Scientist: The target is the mercuric transport protein periplasmic component from Eubacteriales.

Target sequence: MKKIYALGDVTCSHCAQVMETKMSAIPGVTSAMISFKLKKVTVNMDDDKEAEVESQVLNLIENPVYCKTCPNR

Starting antibody Fv: VH: EVQLVESGGGLVQPGGSLRLSCAASGFTFSSYDMNWVRQAPGKGLEWVSYITKDGSSTYYADSVKGRFTISRDNAKNSLYLQMNSLRAEDTAVYYCAREGARRVSGDNIQYMEYWGQGTLVTVSS VL: DIVMTQSPLSLPVTPGEPASISCRSSQSVEFADGINLLDWYLQKPGQSPQLLIYLASKRASGVPDRFSGSGSGTDFTLKISRVEAEDVGVYYCMQTYSPDTFGQGTRLEIK

Co-folded model of the target and the binder:
Amino acid sequence: MKKIYALGDVTCSHCAQVMETKMSAIPGVTSAMISFKLKKVTVNMDDDKEAEVESQVLNLIENPVYCKTCPNR
Amino acid sequence: EVQLVESGGGLVQPGGSLRLSCAASGFTFSSYDMNWVRQAPGKGLEWVSYITKDGSSTYYADSVKGRFTISRDNAKNSLYLQMNSLRAEDTAVYYCAREGARRVSGDNIQYMEYWGQGTLVTVSS
Amino acid sequence: DIVMTQSPLSLPVTPGEPASISCRSSQSVEFADGINLLDWYLQKPGQSPQLLIYLASKRASGVPDRFSGSGSGTDFTLKISRVEAEDVGVYYCMQTYSPDTFGQGTRLEIK
Repeated sequence: MKKIYALGDVTCSHCAQVMETKMSAIPGVTSAMISFKLKKVTVNMDDDKEAEVESQVLNLIENPVYCKTCPNR
Repeated sequence: EVQLVESGGGLVQPGGSLRLSCAASGFTFSSYDMNWVRQAPGKGLEWVSYITKDGSSTYYADSVKGRFTISRDNAKNSLYLQMNSLRAEDTAVYYCAREGARRVSGDNIQYMEYWGQGTLVTVSS
Repeated sequence: DIVMTQSPLSLPVTPGEPASISCRSSQSVEFADGINLLDWYLQKPGQSPQLLIYLASKRASGVPDRFSGSGSGTDFTLKISRVEAEDVGVYYCMQTYSPDTFGQGTRLEIK
């Protein structure tokens, strides 16, 4: 299945790339793609993993502790 | 009439720096996201950088990250590209481009509607 | 990155005849049902690029109706119903779903 999530305060290329990599690594995710112009992320996932994947995706969006510095803002 | 005029191109040695400017007129500059796009001589188009209308977010192609900085001054209706650590492969005509937008199903879809005439940057010994 | 592949790369055309340019993306550029983030540009000789088509099929302001775009997902086509001398130039498709990437260009020439 495909789900689209709004991005909050992710404002630079570096942090967007880190987030995309972490989302792609979630078990049940087949792909994750950030559109910075739309301020959205598109996540493709296994149909039976929706709840687990969504919880992790929303946590990464809302808690950007994994990327505290934008080296080239 | 929407006008975008790039300036600041020229000849520079590898490792040097150059600052490009894009002067905007004929529209409310602070209402539009902006891009830089380049074209190496005899080659195709390559997106370089993007900045939101308020300047709060900036994005770069991997080929220029860490070397180029996009900025804008909305009071002066001007867009800038600071280019440092220049390489031969940065030789290109540099265009600024204004995003147009259309709302489709609640999403604001953007496209590069207006382009300047370009300014040539040559990086050569 | 999403790779955009154009075909043909060179397109000689007799004036008054139709032309067709193909663009294929390495990944789907359909953001939502019917919303394909695919644009077409024309660069006439000695000029900057100009927008022709956005959202795969919408003509930009001032673009003649002999230009039309179609396709979805990974396969897109630009058609010119009757080529005119002023249509000479290089045509680029571009996706804007991820960081923008252009096709390599199709050079349209009068033969």

Colleague: All the structures and binding outcomes here are computed predictions, not assay measurements.

Scientist: Numbering each chain sequentially, with H: and L: marking the antibody's heavy and light chains and target residues unprefixed, how do H:Y50→F and H:Y59→P in CDR-H2 fare?

Colleague: That mutant scores far below the start. H:Y50 originally rests against F36 and K37, and H:Y59 against C12, S13 and F36. Proline removes a ring and may distort the backbone, but no reliable complex emerges to show which mutation matters.

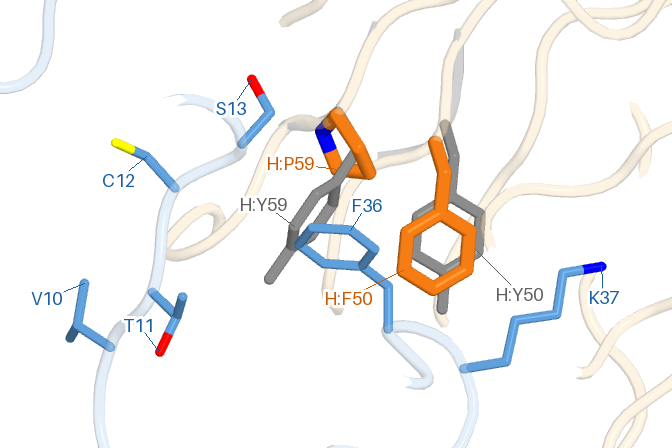
H:Y59→P and H:Y50→F near C12, S13, F36 and K37, with old side chains gray, new ones orange and target residues blue. Only one of the repeated predictions is pictured each time, with dashes for its possible hydrogen bonds; only those that persist from model to model count as bonds in the text.

Scientist: What about H:Y50→W with H:S57→T, in the same loop?

Colleague: It ranks about level, so the start remains the current lead. Tryptophan still covers F36 and K37, and threonine meets T11 as serine does. H:Y59 gains contact with A16, while H:Q110 loses its hydrogen bond to the K37 backbone.

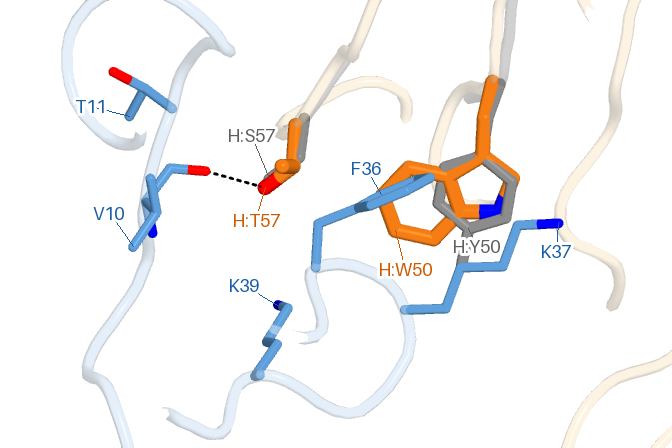
H:Y50→W and H:S57→T beside T11, F36 and K37.

Scientist: And L:F31→Y with L:A32→L, in CDR-L1?

Colleague: A predicted gain, and this becomes the current lead. L:Y31 keeps phenylalanine's backbone hydrogen bond to K2 and its packing against I4, L38 and K40. Where alanine only grazes K2, L:L32 reaches I4. That added hydrophobic contact may explain the gain, though neither mutation is tested alone.

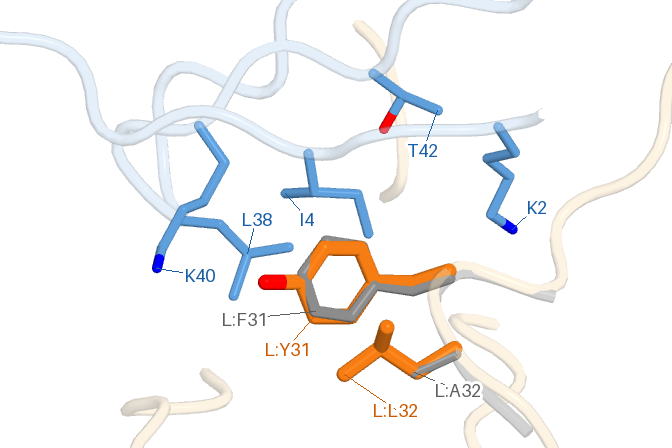
L:F31→Y and L:A32→L with K2, I4, L38 and K40.

Scientist: How does H:N35→K in CDR-H1 do with H:Y59→W?

Colleague: It ranks far lower than the current lead. H:N35 hydrogen-bonds to K37, and lysine instead puts one positive charge beside another. Tryptophan spreads over V10, C12, S13, A16 and F36, but loses tyrosine's hydrogen bond to the V10 backbone. Repulsion is a plausible cause, despite a new bond from L:T96 to K37, but both mutations could contribute.

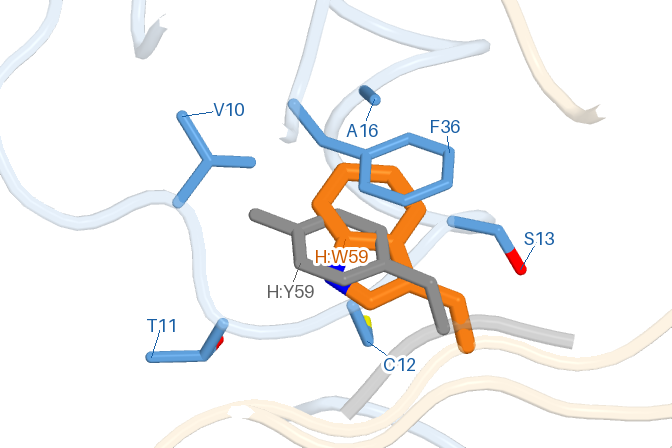
H:Y59→W among V10, C12, S13, A16 and F36.

Scientist: What comes of H:S56→N and H:S57→L in CDR-H2?

Colleague: The rank is essentially unchanged, and neither is kept. Position H:56 goes from skimming T11 to a backbone hydrogen bond with R73, and H:57 shifts its packing from T11 to D9. The backbone bond between H:T58 and T11 disappears, so the changes may cancel.

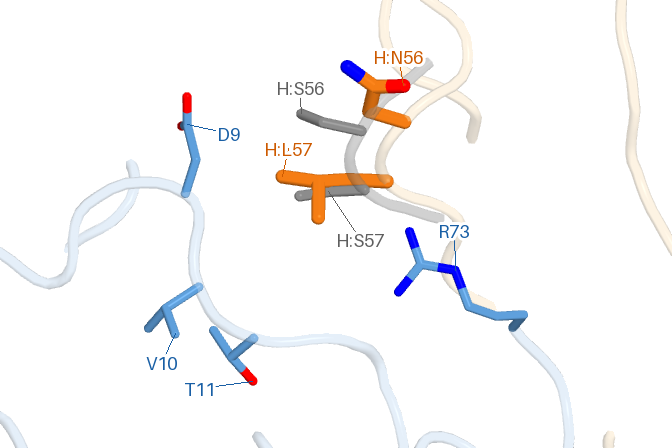
H:S57→L and H:S56→N near D9, T11 and R73.

Scientist: Suppose H:Y50→E is paired with L:S98→M in CDR-L3?

Colleague: That gives a large predicted loss. In the current lead, H:Y50 lies against F36 and K37, and L:S98 against M33. The mutant cannot be placed with confidence. Glutamate might seem a partner for K37, but it probably replaces an aromatic surface poorly beside F36.

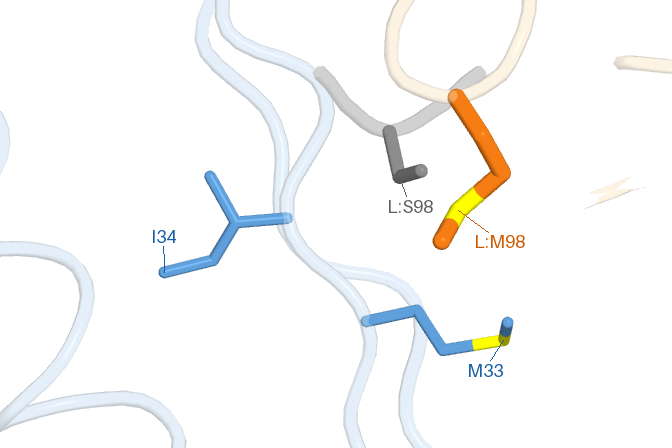
L:S98→M next to M33 and I34.

Scientist: And L:Y97→W with L:D100→R, both in CDR-L3?

Colleague: They score far below the current lead. L:Y97 contacts M33 and hydrogen-bonds to T42 and, through its backbone, S35. L:D100 forms a salt bridge with K37. Reversing that charge probably hurts, and tryptophan lacks tyrosine's hydroxyl, but the new contacts are too uncertain to tell.

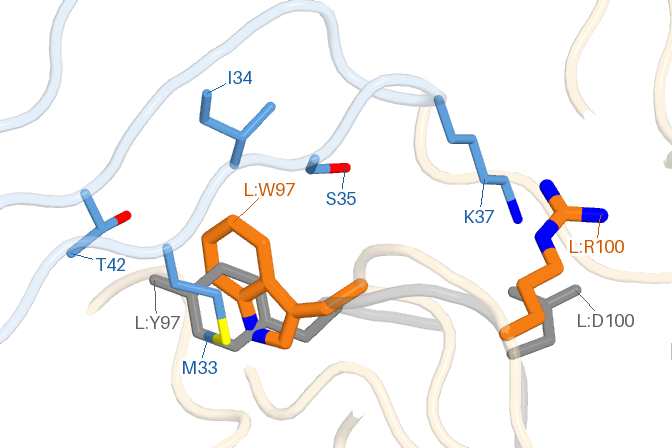
L:Y97→W and L:D100→R with M33, S35, K37 and T42.

Scientist: What happens with H:Y59→N and L:L32→F?

Colleague: The mutant ranks much lower, with no dependable binding geometry. Asparagine seems unlikely to reproduce tyrosine's coverage of C12, S13 and F36 or its reach to V10. Whether phenylalanine fits where leucine meets I4 remains open.

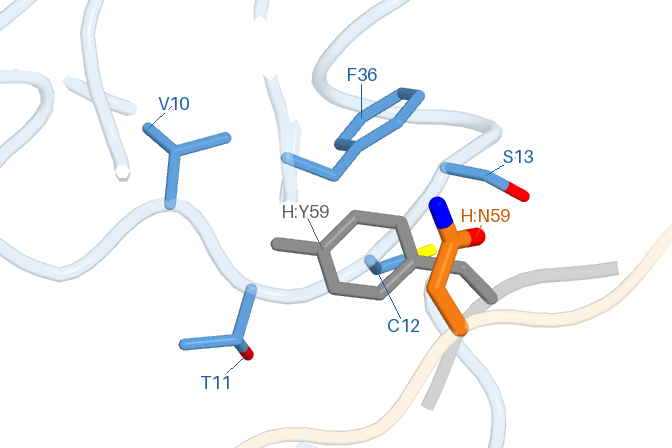
H:Y59→N beside V10, C12, S13 and F36.

Scientist: How about H:Y59→S with L:D100→W?

Colleague: Another large predicted loss. This removes both a ring lying against F36 and a charge paired with K37. Either could be costly, and there is no trustworthy complex to inspect.

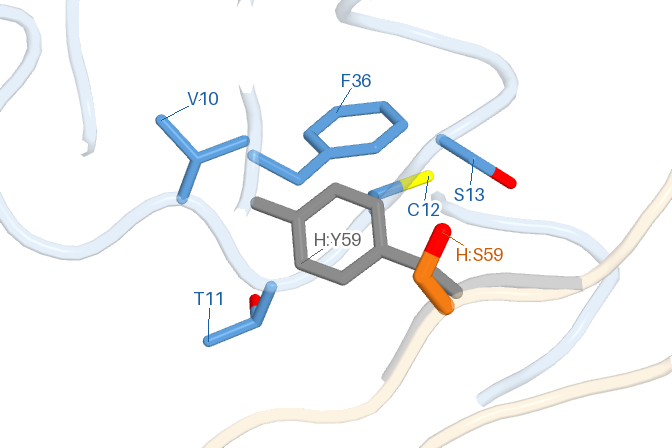
H:Y59→S near V10, C12, S13 and F36.

Scientist: Where does H:S56→T land alongside H:Q110→M in CDR-H3?

Colleague: Below the current lead. Threonine, like serine, hardly meets T11. Methionine leans on K37, but its side chain cannot make glutamine's hydrogen bond to that residue's backbone. The backbone bond between H:T58 and T11 also goes, so lost polar contacts may account for the drop.

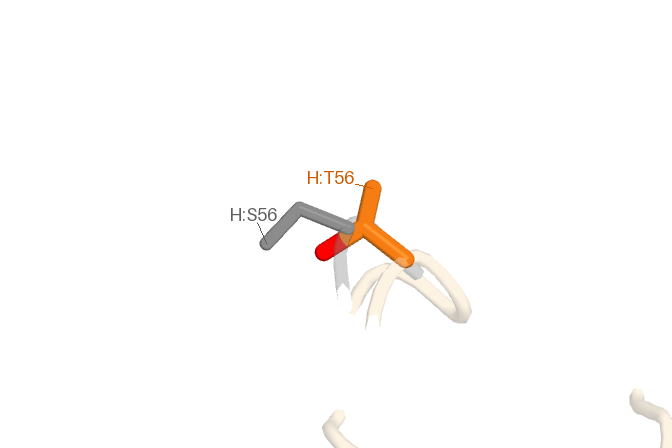
H:S56→T, with no target residue near enough to draw.

Scientist: And H:S56→D with L:L37→A in CDR-L1?

Colleague: It ranks far lower. H:S56 only brushes T11, as L:L37 does the target's L38. Neither replacement holds a consistent contact, and the antibody sits differently on the target. Such marginal original contacts don't explain so large a loss.

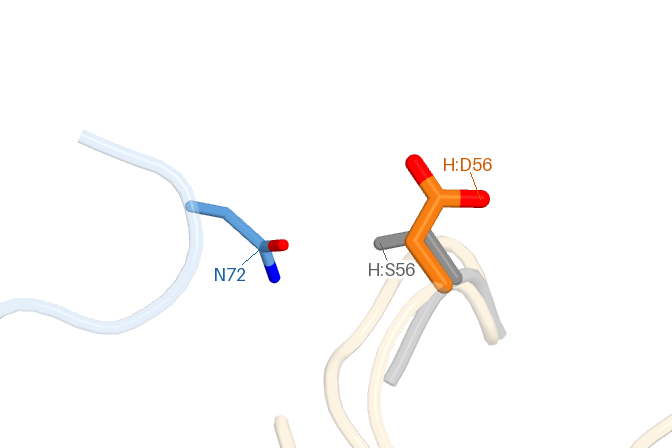
H:S56→D near N72, with the old binder superimposed on the mutant's pose.

Scientist: What do H:N35→Y and L:Y31→Q do?

Colleague: They bring a large predicted loss. H:N35 is a hydrogen-bond partner for K37, and L:Y31 lies across I4, L38 and K40. Glutamine may cover that largely nonpolar surface poorly, but the mutant's placement is unresolved, and this pair alone cannot separate the effects.

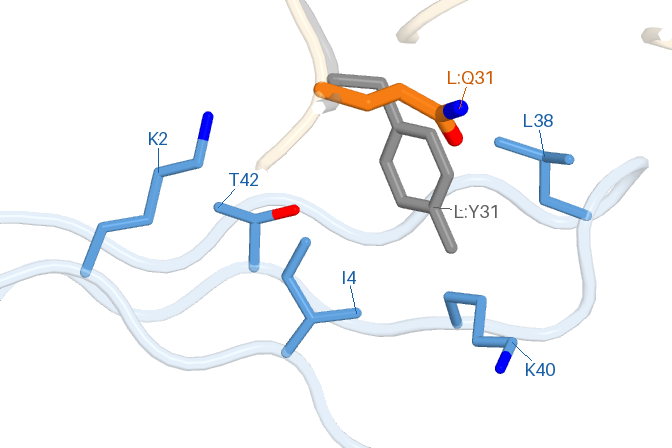
L:Y31→Q overlaid on the earlier design's pose, near K2, I4, L38 and K40.

Scientist: What about H:N35→Y with L:P99→W in CDR-L3?

Colleague: This scores far above the current lead and replaces it. H:Y35 retains a hydrogen bond to K37 and adds packing against it. Proline contacts only F36, whereas L:W99 also covers the helical residues S13, A16, Q17 and E20, and hydrogen-bonds to E20. An indole suits such a site by offering a broad face and an NH donor.

Elsewhere, the H:T58 backbone bond moves from T11 to S13, and framework H:K65 bonds to H14 and rests against Q17. H:E99 loses its packing and salt bridge with K37. Wider helix coverage plausibly helps, but the gain belongs to the pair. It also suggests that L:Y31→Q is the previous mutant's liability.

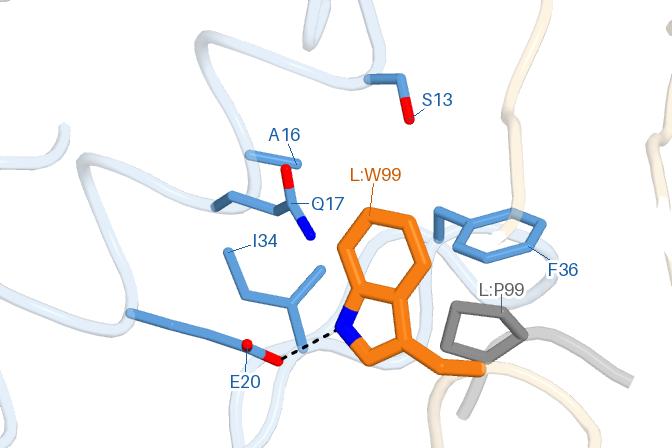
L:P99→W with S13, A16, Q17, E20 and F36.

Scientist: How do H:Y50→F and L:W99→S compare?

Colleague: They rank far lower than the new lead. Phenylalanine preserves packing with F36 and K37, but serine gives up the helix and scarcely reaches F36. Bonds from H:T58 and H:Y60 to S13, and from H:K65 to H14, vanish too. That points toward the missing tryptophan, without clearing H:Y50→F.

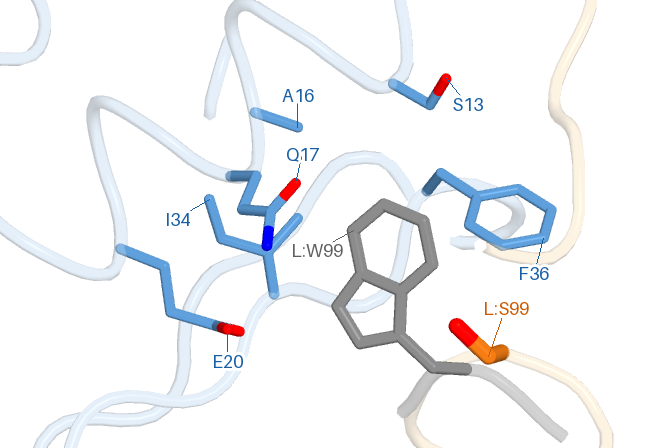
L:W99→S beside S13, A16, Q17, E20 and F36.

Scientist: And L:S28→T with L:Y31→R in CDR-L1?

Colleague: The predicted loss is large. L:S28 is only at the edge of M33, while L:Y31 covers I4, L38 and K40. Arginine would replace that ring with a positive charge near K2 and K40, a likely problem, though no reliable structure confirms it.

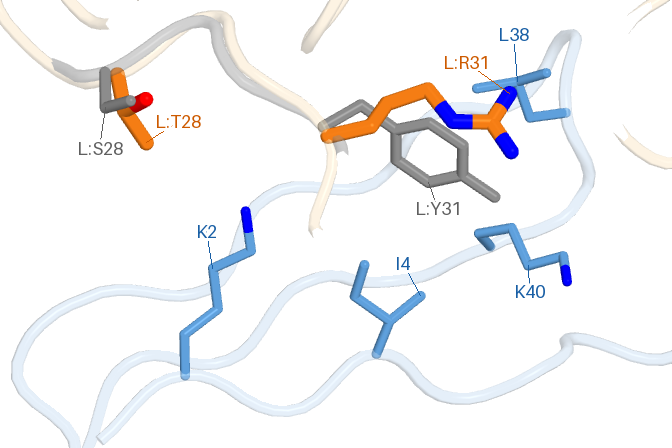
L:Y31→R and L:S28→T overlaid on the earlier design's pose, near K2, I4, L38 and K40.

Scientist: What follows from H:Y59→I with L:S98→R?

Colleague: It scores far below the current lead. L:S98 hydrogen-bonds to E20 and the I34 backbone, which arginine exchanges for an E20 salt bridge and contact with M33. Isoleucine keeps F36 but loses V10, C12 and S13. The H:T58 and H:Y60 bonds to S13 and the H:K65 bond to H14 also go. The salt bridge apparently cannot compensate.

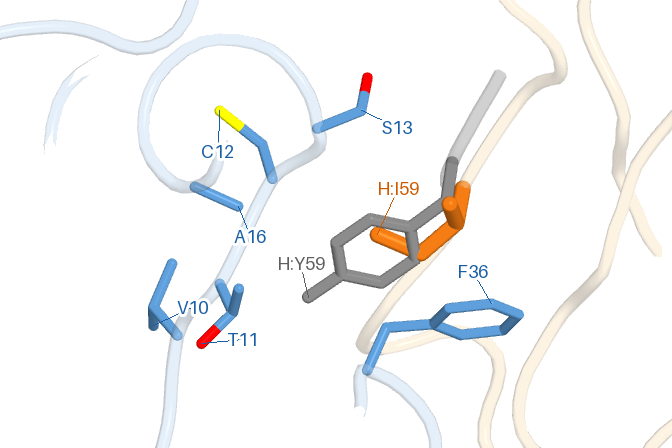
H:Y59→I among V10, C12, S13 and F36.

Scientist: Which design ranks highest overall?

Colleague: The one carrying L:F31→Y, L:A32→L, H:N35→Y and L:P99→W. It scores far above the start, and its interface is confidently predicted.

Its sequence: VH: EVQLVESGGGLVQPGGSLRLSCAASGFTFSSYDMYWVRQAPGKGLEWVSYITKDGSSTYYADSVKGRFTISRDNAKNSLYLQMNSLRAEDTAVYYCAREGARRVSGDNIQYMEYWGQGTLVTVSS VL: DIVMTQSPLSLPVTPGEPASISCRSSQSVEYLDGINLLDWYLQKPGQSPQLLIYLASKRASGVPDRFSGSGSGTDFTLKISRVEAEDVGVYYCMQTYSWDTFGQGTRLEIK

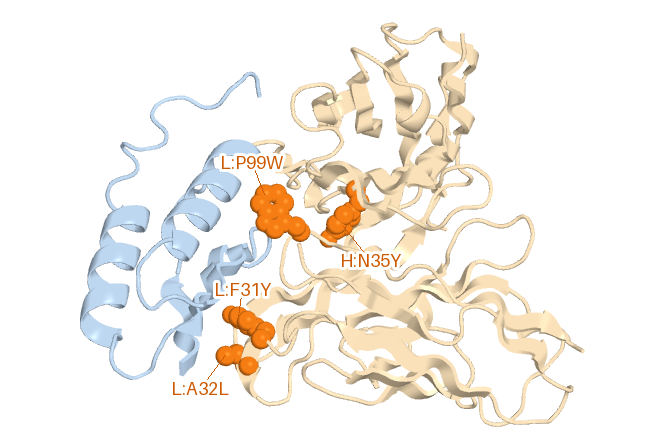
The whole final complex, with the target pale blue, the binder pale orange and side chains that differ from the start as orange spheres.

Scientist: So what does this target want from a binder?

Colleague: The predictions favor aromatic rings around F36: framework H:W47, tyrosine or tryptophan at H:50, tyrosine at H:59 reaching the V10 backbone, and tryptophan at L:99 extending over the helix to E20. Around K37, they favor the negative charge of L:D100 and hydrogen-bond partners such as H:Y35 and L:T96. Along the strands, they favor an aromatic L:31 over I4 and K40, probably helped by leucine at L:32, and L:Y97 bonding to S35 and T42.

Because the mutations come in pairs, individual preferences remain inferences. Still, the predictions argue against positive charges beside K37, replacing H:Y59, shrinking L:W99, or trading the rings at H:50 and L:31 for nonaromatic polar or charged side chains.